Design review of a nanobody against a DUF4327 family protein from Cyanobacteriota

Target sequence, which may be one domain of the full protein: MNHQVIHPMVKLQRQVRKLVDSKVVLPSDRIWKIAFLFGDDWPRIKQELLEFEFSMQDPLSELLSVEVWEDE
Starting nanobody sequence: QVQLVESGGGLVQAGGSLRLSCAASGYTFSIKTLGWFRQAPGKEREGVAAMYLGGGSTLYADSVKGRFTISRDKGKNTVYLQMDSLKPEDTATYYCAANLGFDGGLIIPQWGQGTQVTVSS

Folding the sequences together gives this model.
């Protein structure tokens, strides 16, 4: 069977979903709020978001709604 | 385990300026990010400005870019929010916030008690 490399954006979605489930953030919050919470890890995460045309102003609900991430 | 003390709020006329301060004490070596959120009556708390203490990068809400500036004292866990060209829409309780990262408990923001900013027309 193959090794499965979890897509970085799937990893991000799981982390954000956990924050929503614990009510640390809301789906209506903007991505920049998780930028506050992720601290020094944010520059790496931002690079991933830009590759998929997300911006800091997009709501978390839009990020969480993506079911398939296509590699470039 | 971190105490955050805000100061500098008050009443100011539109177009005026205020400078908020936030002093962090306690287990401050764990702090990764310091910043400001605000909450107006009937609205959800929204982010305003933040600074990553490791790299010094800053983050702003679009509604305050160009008017507000976050800064810090060198070598201290104190941040400031310089608020210029204030508008009545900036009226809110302003909260200092800290993110302690993994070692201080995963993604648990710490909040100050808040300071009121009221901008009159």
């Amino acid at each position: 069977m193959n090794h499965q490399v979890i897509h970085p954006m799937v990893k991000l979605q799981r982390q954000v979903r956990k924050l929503v489930d614990s009510k640390v953030v809301l789906p209506s919050d903007r991505i920049w709020k998780i930028a506050f919470l992720f601290g020094d890890d944010w520059p790496r995460i931002k690079q991933e978001l830009l590759e998929f045309e997300f911006s800091m102003q997009d709501p978390l609900s839009e990020l969480l709604s993506v079911e398939v991430w296509e590699d470039e | 385990q971190v105490q955050l003390v805000e100061s500098g709020g008050g009443l100011v006329q539109a177009g005026g300026s205020l400078r908020l301060s936030c002093a962090a004490s306690g287990y401050t070596f764990s702090i990764k990010t310091l910043g400001w959120f605000r909450q107006a009556p009937g609205k959800e708390r929204e982010g305003v400005a933040a600074m990553y203490l490791g790299g010094g990068s800053t983050l702003y809400a679009d509604s305050v870019k160009g008017r507000f500036t976050i800064s810090r004292d060198k070598g201290k866990n104190t941040v400031y929010l310089q608020m210029d060209s204030l508008k009545p829409e900036d009226t809110a309780t302003y909260y200092c916030a800290a993110n302690l990262g993994f070692d201080g408990g995963l993604i648990i923001p710490q909040w100050g008690q808040g300071t009121q900013v009221t901008v009159s027309s």

Residue numbers ran sequentially along each chain as shown, not by an antibody numbering scheme. All structures and binding outcomes here were computed; nothing was measured, and whether any of these designs really binds is unknown.

The nanobody faced a largely nonpolar helical surface on the target, made up of Leu19, Trp32, Ala35, Phe36, Leu37, Phe38 and Trp42, with Lys33 and Lys46 among them. Loop residues Val24, Arg30, Gly39, Asp40, Met56 and Gln57 completed the site. In the starting model, all three binder loops took part. Thr33 in CDR1 hydrogen-bonded through its side chain to the backbone of target Phe36. In CDR2, Ala50 touched Phe36, Tyr52 hydrogen-bonded to the backbone of Ala35, and Leu59 lay against Trp32 and Met56. In CDR3, Ala97, Asn99 and Pro109 covered Phe36 and Leu37. Each variant below was built on the working design of the moment and compared with it.

The first variant carried p.Phe29Ser in CDR1. The replacement was predicted to be tolerated, with binding about unchanged, and the working design stayed as it was. Phe29 had made no lasting contact with the target, and the model did not place Ser29 reliably enough to read its surroundings. Exchanging a large aromatic for a small polar side chain probably mattered little because the position lay outside the main contact surface.

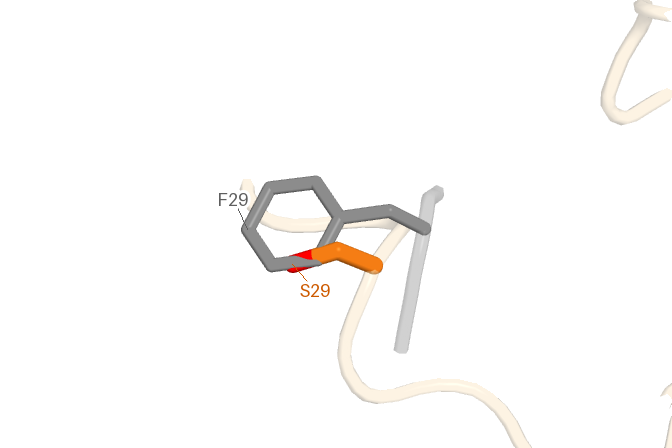
Close-up of p.Phe29Ser, with the old side chain in gray and the new one in orange; target residues would be blue, but none is close enough to be drawn. Dashes in these pictures mark polar contacts in a single prediction; the text counts only contacts that most of the models share.

Next came p.Lys32Arg in CDR1 together with p.Gly55Ser in CDR2. The pair was predicted to improve binding, and both replacements were carried forward. Neither Lys32 nor Arg32 held a steady contact. Gly55 had only grazed target Asp40, whereas Ser55 hydrogen-bonded to it through both its backbone and its side chain. A small polar side chain beside an acidic residue offers a plausible reason for the gain, although the two changes were not separated. Leu59 also reached Ala35, while Tyr52 gave up its contact with Trp42.

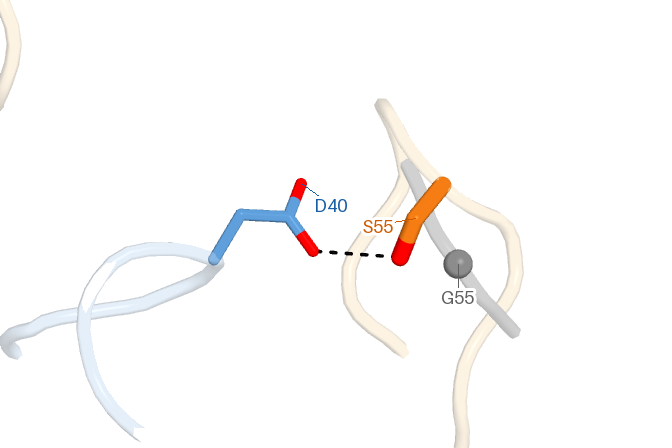
Close-up of p.Gly55Ser beside target Asp40.

The following variant tested p.Thr33Ala in CDR1. It was predicted to be severely damaging, and Thr33 was kept. The threonine side chain had hydrogen-bonded to the backbone of target Phe36 and rested against that residue; Ala33 had no reliably modelled placement. Alanine cannot make a side-chain hydrogen bond, which probably accounts for much of the loss.

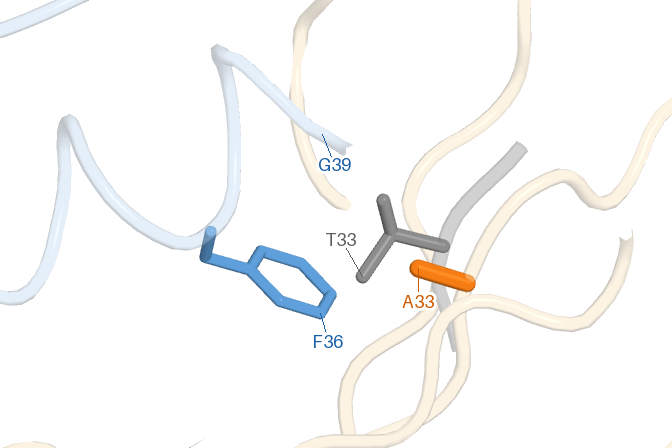
Close-up of p.Thr33Ala near target Phe36 and Gly39.

In CDR3, p.Asn99Ala was tried alone. It was predicted to strengthen binding by a large margin, and Ala99 joined the working design. Asn99 had touched target Phe36 and Leu37 and hydrogen-bonded to the backbone of Leu37. Ala99 kept both nonpolar contacts but not the hydrogen bond. A likely reason is that a small nonpolar side chain suits these neighbors better than a polar amide, enough to outweigh the lost bond.

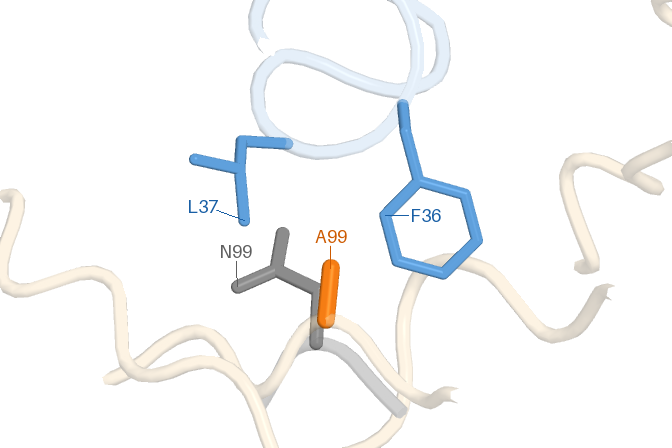
Close-up of p.Asn99Ala near target Phe36 and Leu37.

Two CDR2 replacements followed, p.Ser55Arg and p.Leu59Val. Together they were expected to reduce affinity greatly, and neither was retained. Ser55 had held its paired hydrogen bonds to target Asp40, and Leu59 had covered Trp32, Ala35 and Met56. Neither new side chain was placed with confidence. Valine is smaller than leucine and may have covered less of the nonpolar surface, but the separate effects cannot be told apart.

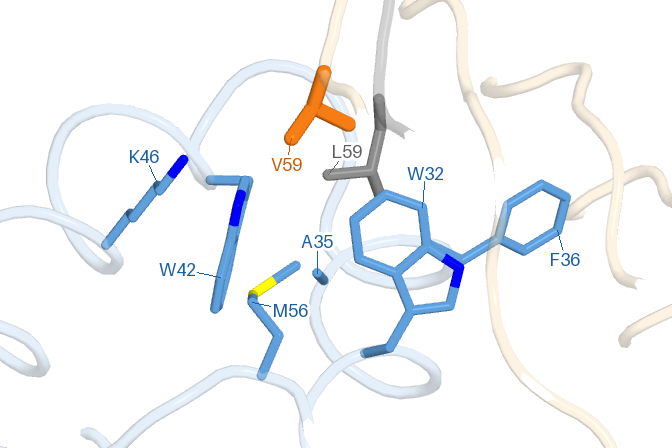
Close-up of p.Leu59Val near target Trp32, Ala35, Phe36, Trp42, Lys46 and Met56.

The same CDR2 position was revisited with p.Leu59Tyr, paired with p.Ala97Val in CDR3. This variant was predicted to weaken binding sharply, so the working design was unchanged. Tyr59 exchanged Leu59's contacts with target Trp32, Ala35 and Met56 for one with Trp42. Val97 still touched Phe36, as Ala97 had, and Pro109 gained a contact with Leu37. The bulkier, partly polar tyrosine may have suited the leucine's place poorly, though the valine could have contributed.

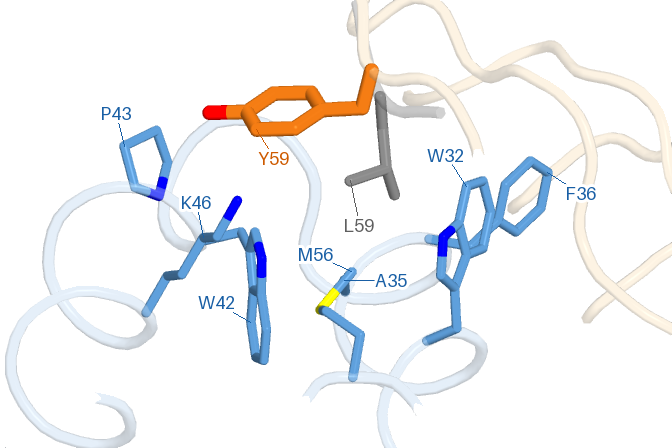
Close-up of p.Leu59Tyr near target Trp32, Ala35, Phe36, Trp42, Pro43, Lys46 and Met56.

Another CDR2 pair joined p.Tyr52Arg to p.Leu59Phe. It was predicted to impair binding severely and was set aside. Tyr52 had hydrogen-bonded to the backbone of target Ala35 and lain against Gly39, Asp40 and Trp42, while Leu59 covered its usual nonpolar patch. Neither replacement was confidently placed. Trading an aromatic side chain for a charged one next to Trp42 may have hurt, but the model does not show which change mattered more.

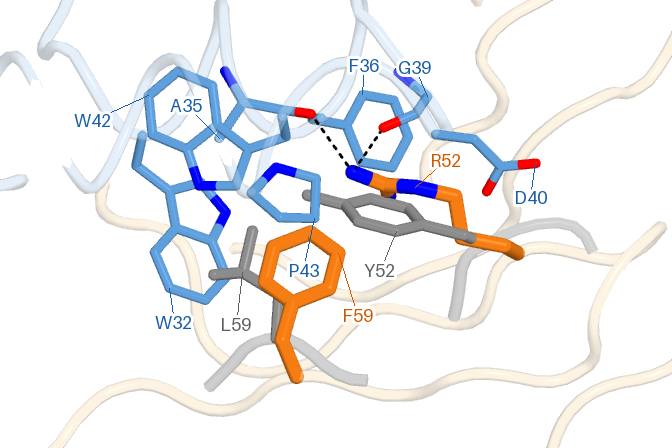
Close-up of p.Tyr52Arg and p.Leu59Phe near target Trp32, Ala35, Phe36, Gly39, Asp40, Trp42 and Pro43.

Phenylalanine returned at position 59 in the variant with p.Ser55Gln and p.Leu59Phe, again both in CDR2. The combination was predicted to be highly damaging and was not adopted. Gln55 kept the backbone hydrogen bond to target Asp40 and lay against it, but lost the side-chain bond that Ser55 had made. Phe59 still met Trp32 and Ala35 but no longer Met56. The larger side chains may simply have fitted less well; the blame cannot be divided between them.

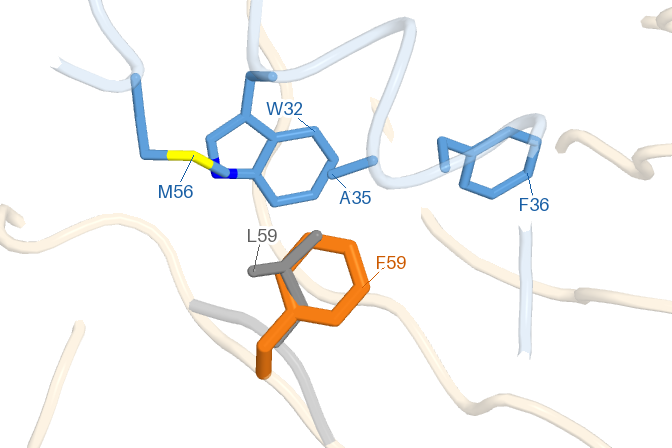
Close-up of p.Leu59Phe near target Trp32, Ala35, Phe36 and Met56.

A variant with p.Arg32Lys in CDR1 and p.Leu59Arg in CDR2 was expected to lower affinity by a wide margin. The working design therefore kept Arg32 and Leu59. Arg32 had only brushed target Phe38 and Asp41, and Lys32 had no steady contact. Arg59 reached Trp32, Trp42 and Met56 but lost Ala35 and came close to Lys46. Repulsion between those two positive charges is a reasonable suspect. Tyr52 also lost its contact with Asp40.

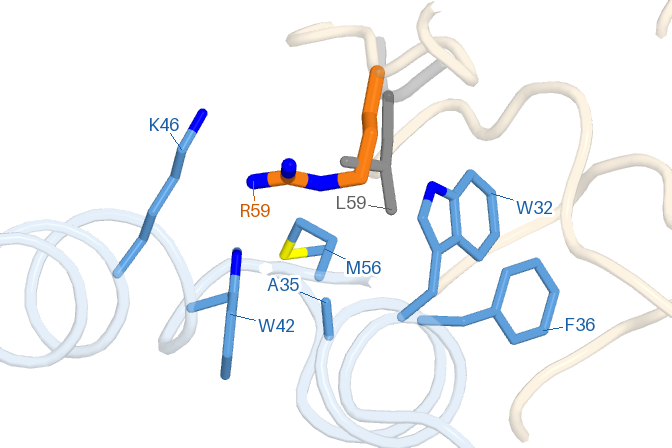
Close-up of p.Leu59Arg near target Trp32, Ala35, Phe36, Trp42, Lys46 and Met56.

Three replacements were then combined: p.Ser55Thr and p.Leu59Pro in CDR2, with p.Ile107Thr in CDR3. The variant was predicted to diminish binding severely, and none was kept. Thr55 preserved both hydrogen bonds to target Asp40 and added direct contact with it. Pro59, however, only skimmed Trp32, and Thr107 touched Leu37 but not Phe38, both of which Ile107 had met. New contacts from Ala50 to Trp32 and from Pro109 to Leu37 did not make up the difference. Reduced nonpolar cover at 59 and 107 is the likelier explanation.

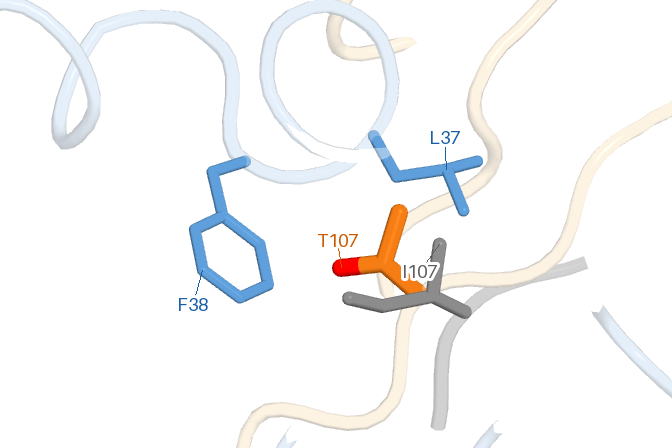
Close-up of p.Ile107Thr near target Leu37 and Phe38.

Another triple brought together p.Leu34Val in CDR1, p.Ser55Glu in CDR2 and p.Ala98Gln in CDR3. It was predicted to weaken binding, by a plain rather than a large margin, and was dropped. Positions 34 and 98 made only marginal contact with target Phe36 before and after. Glu55 kept the backbone hydrogen bond to Asp40 but lost the side-chain one that Ser55 had formed. Placing a negative side chain beside an acidic residue was probably unfavorable, although the other two changes cannot be excluded. Leu59 also lost Ala35, and Tyr52 lost Asp40, while Ala50 gained Trp32 and Pro109 gained Leu37.

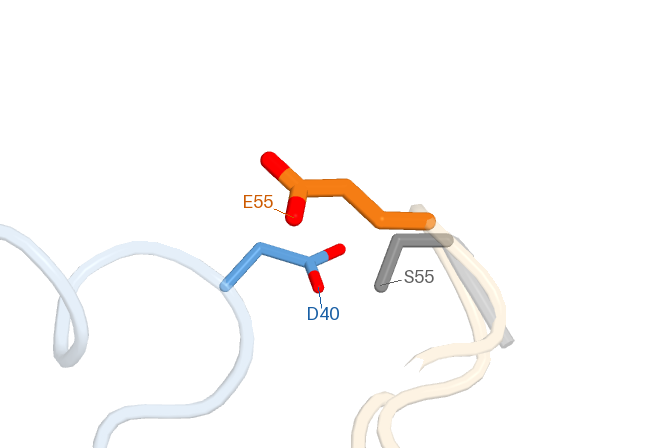
Close-up of p.Ser55Glu beside target Asp40.

The next variant paired p.Tyr52Leu in CDR2 with p.Pro109Lys in CDR3. It was predicted to be strongly damaging, leaving Tyr52 and Pro109 in place. Leu52 retained contact with target Gly39 but lost the tyrosine's hydrogen bond to the backbone of Ala35 and its contacts with Asp40 and Trp42. Lys109 moved from the Val24 contact of Pro109 to Leu37, close to the like-charged Lys33. Losing the tyrosine's hydrogen bond and adding that charge clash may both have counted. New contacts elsewhere, including a hydrogen bond from Arg32 to the backbone of Phe38, did not compensate.

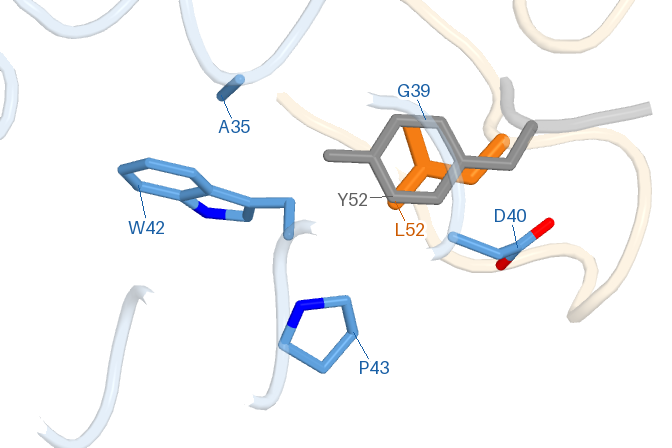
Close-up of p.Tyr52Leu near target Ala35, Gly39, Asp40, Trp42 and Pro43.

For p.Leu59Ile in CDR2 with p.Ala97Tyr in CDR3, binding was predicted to fall heavily, and the working design stood. Ile59 touched target Ala35 and Phe36 but gave up Trp32 and Met56. Tyr97 kept contact with Phe36 and added a hydrogen bond to its backbone, while framework Phe37 lost Trp32. The contacts do not fully explain so large a drop. The differently branched isoleucine or the much bulkier tyrosine may have disturbed the fit.

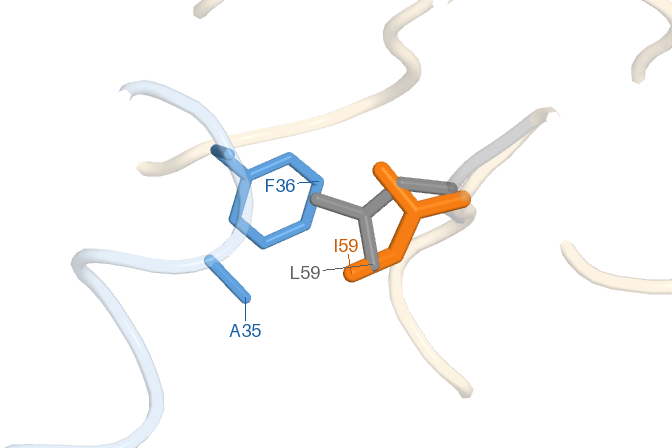
Close-up of p.Leu59Ile near target Ala35 and Phe36, with the old binder laid onto the new pose.

Position 109 in CDR3 was then examined alone with p.Pro109Phe. The replacement was predicted to be neutral, and Pro109 stayed for the time being. Pro109 had touched target Val24; Phe109 instead covered Lys33, Phe36 and Leu37. Framework Glu44 also met Arg30. Against this, Leu59 lost Ala35 and Met56, Phe37 lost Lys33, and framework Lys65 came near the like-charged Lys46. The added aromatic contact was probably offset by these losses.

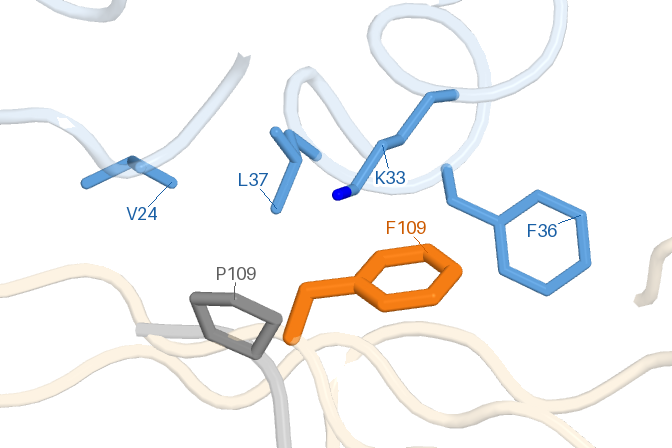
Close-up of p.Pro109Phe near target Val24, Lys33, Phe36 and Leu37.

The same phenylalanine reappeared in a CDR3 triple: p.Gly101Leu, p.Asp103Leu and p.Pro109Phe. This combination was predicted to boost binding, and all three replacements entered the working design. Phe109 again covered target Lys33, Phe36 and Leu37. Neither leucine made a steady target contact, nor had Gly101 or Asp103. Arg32 now hydrogen-bonded to the backbone of Leu37 and touched Gly39, and Glu44 met Arg30. Because Phe109 alone had been neutral, the leucines seem to matter, perhaps through an indirect effect on the loop, but their individual shares are unknown.

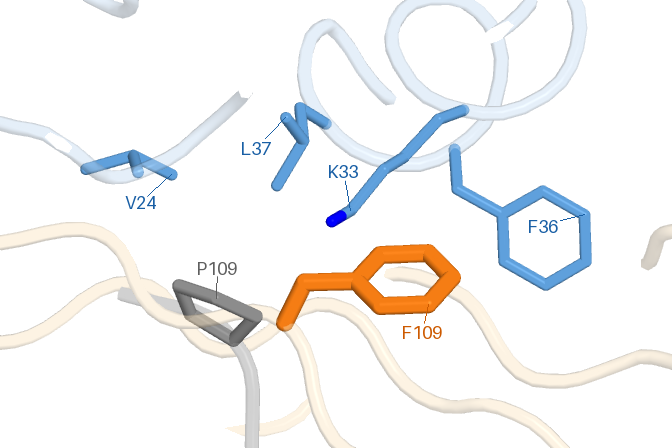
Close-up of p.Pro109Phe in the triple variant, near target Val24, Lys33, Phe36 and Leu37.

In CDR2, p.Ser55Thr was tested by itself. It was predicted to be tolerated, with no clear change, so Ser55 remained. Thr55 kept both hydrogen bonds to target Asp40 and added contact with it, as did Tyr52. The two side chains are both small and carry a hydroxyl, which fits their similar outcomes.

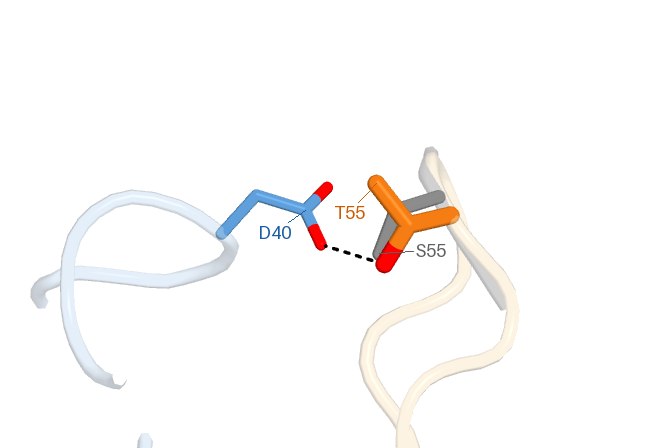
Close-up of p.Ser55Thr beside target Asp40.

The last variant combined p.Gly35Phe in CDR1 with p.Ala50Trp in CDR2. It was predicted to be severely damaging, and neither replacement was accepted. Gly35 had lightly met target Phe36, and Ala50 had lain directly against it; neither bulky aromatic was confidently placed. Crowding is a plausible cause, since both original side chains were very small, but the two changes were not separated.

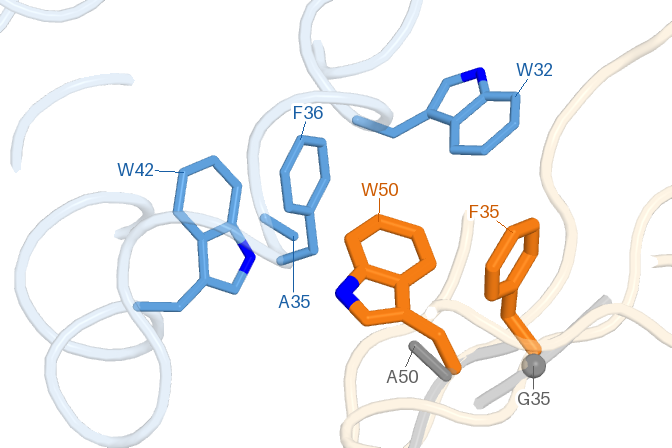
Close-up of p.Ala50Trp and p.Gly35Phe near target Trp32, Ala35, Phe36 and Trp42.

The working design at the end was therefore the one with Leu101, Leu103 and Phe109, which also carried Arg32, Ser55 and Ala99. It was predicted to bind far more strongly than the starting nanobody, with a confidently modelled interface.

Final nanobody sequence: QVQLVESGGGLVQAGGSLRLSCAASGYTFSIRTLGWFRQAPGKEREGVAAMYLGSGSTLYADSVKGRFTISRDKGKNTVYLQMDSLKPEDTATYYCAAALLFLGGLIIFQWGQGTQVTVSS

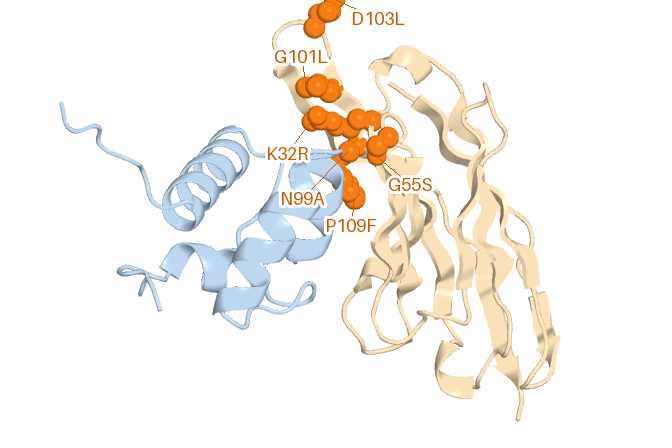
The whole final complex, with the target in pale blue, the binder in pale orange and the side chains that differ from the start shown as orange spheres.

Taken together, the predictions favor a binder that covers the target's Phe36 and Leu37 with small or nonpolar side chains and adds a few well-placed polar contacts. The clearest lessons come from single replacements: keep Thr33 for its hydrogen bond to the backbone of Phe36, and prefer alanine to asparagine at 99. At 55, a small hydroxyl side chain suits Asp40, with serine and threonine about equal; arginine, glutamine and glutamate appeared only in weaker combinations. Leucine is the safest choice at 59, since valine, tyrosine, phenylalanine, arginine, proline and isoleucine all came with large predicted losses, though always beside another change. Tyr52, Ala50 and Ala97 also merit keeping, with the same reservation. Phenylalanine is acceptable at 109 and formed part of a favorable set with Leu101 and Leu103, whereas lysine there risks repulsion from Lys33. In general, avoid adding positive charge near Lys33 or Lys46, negative charge near Asp40, or bulk where a small side chain already meets Phe36.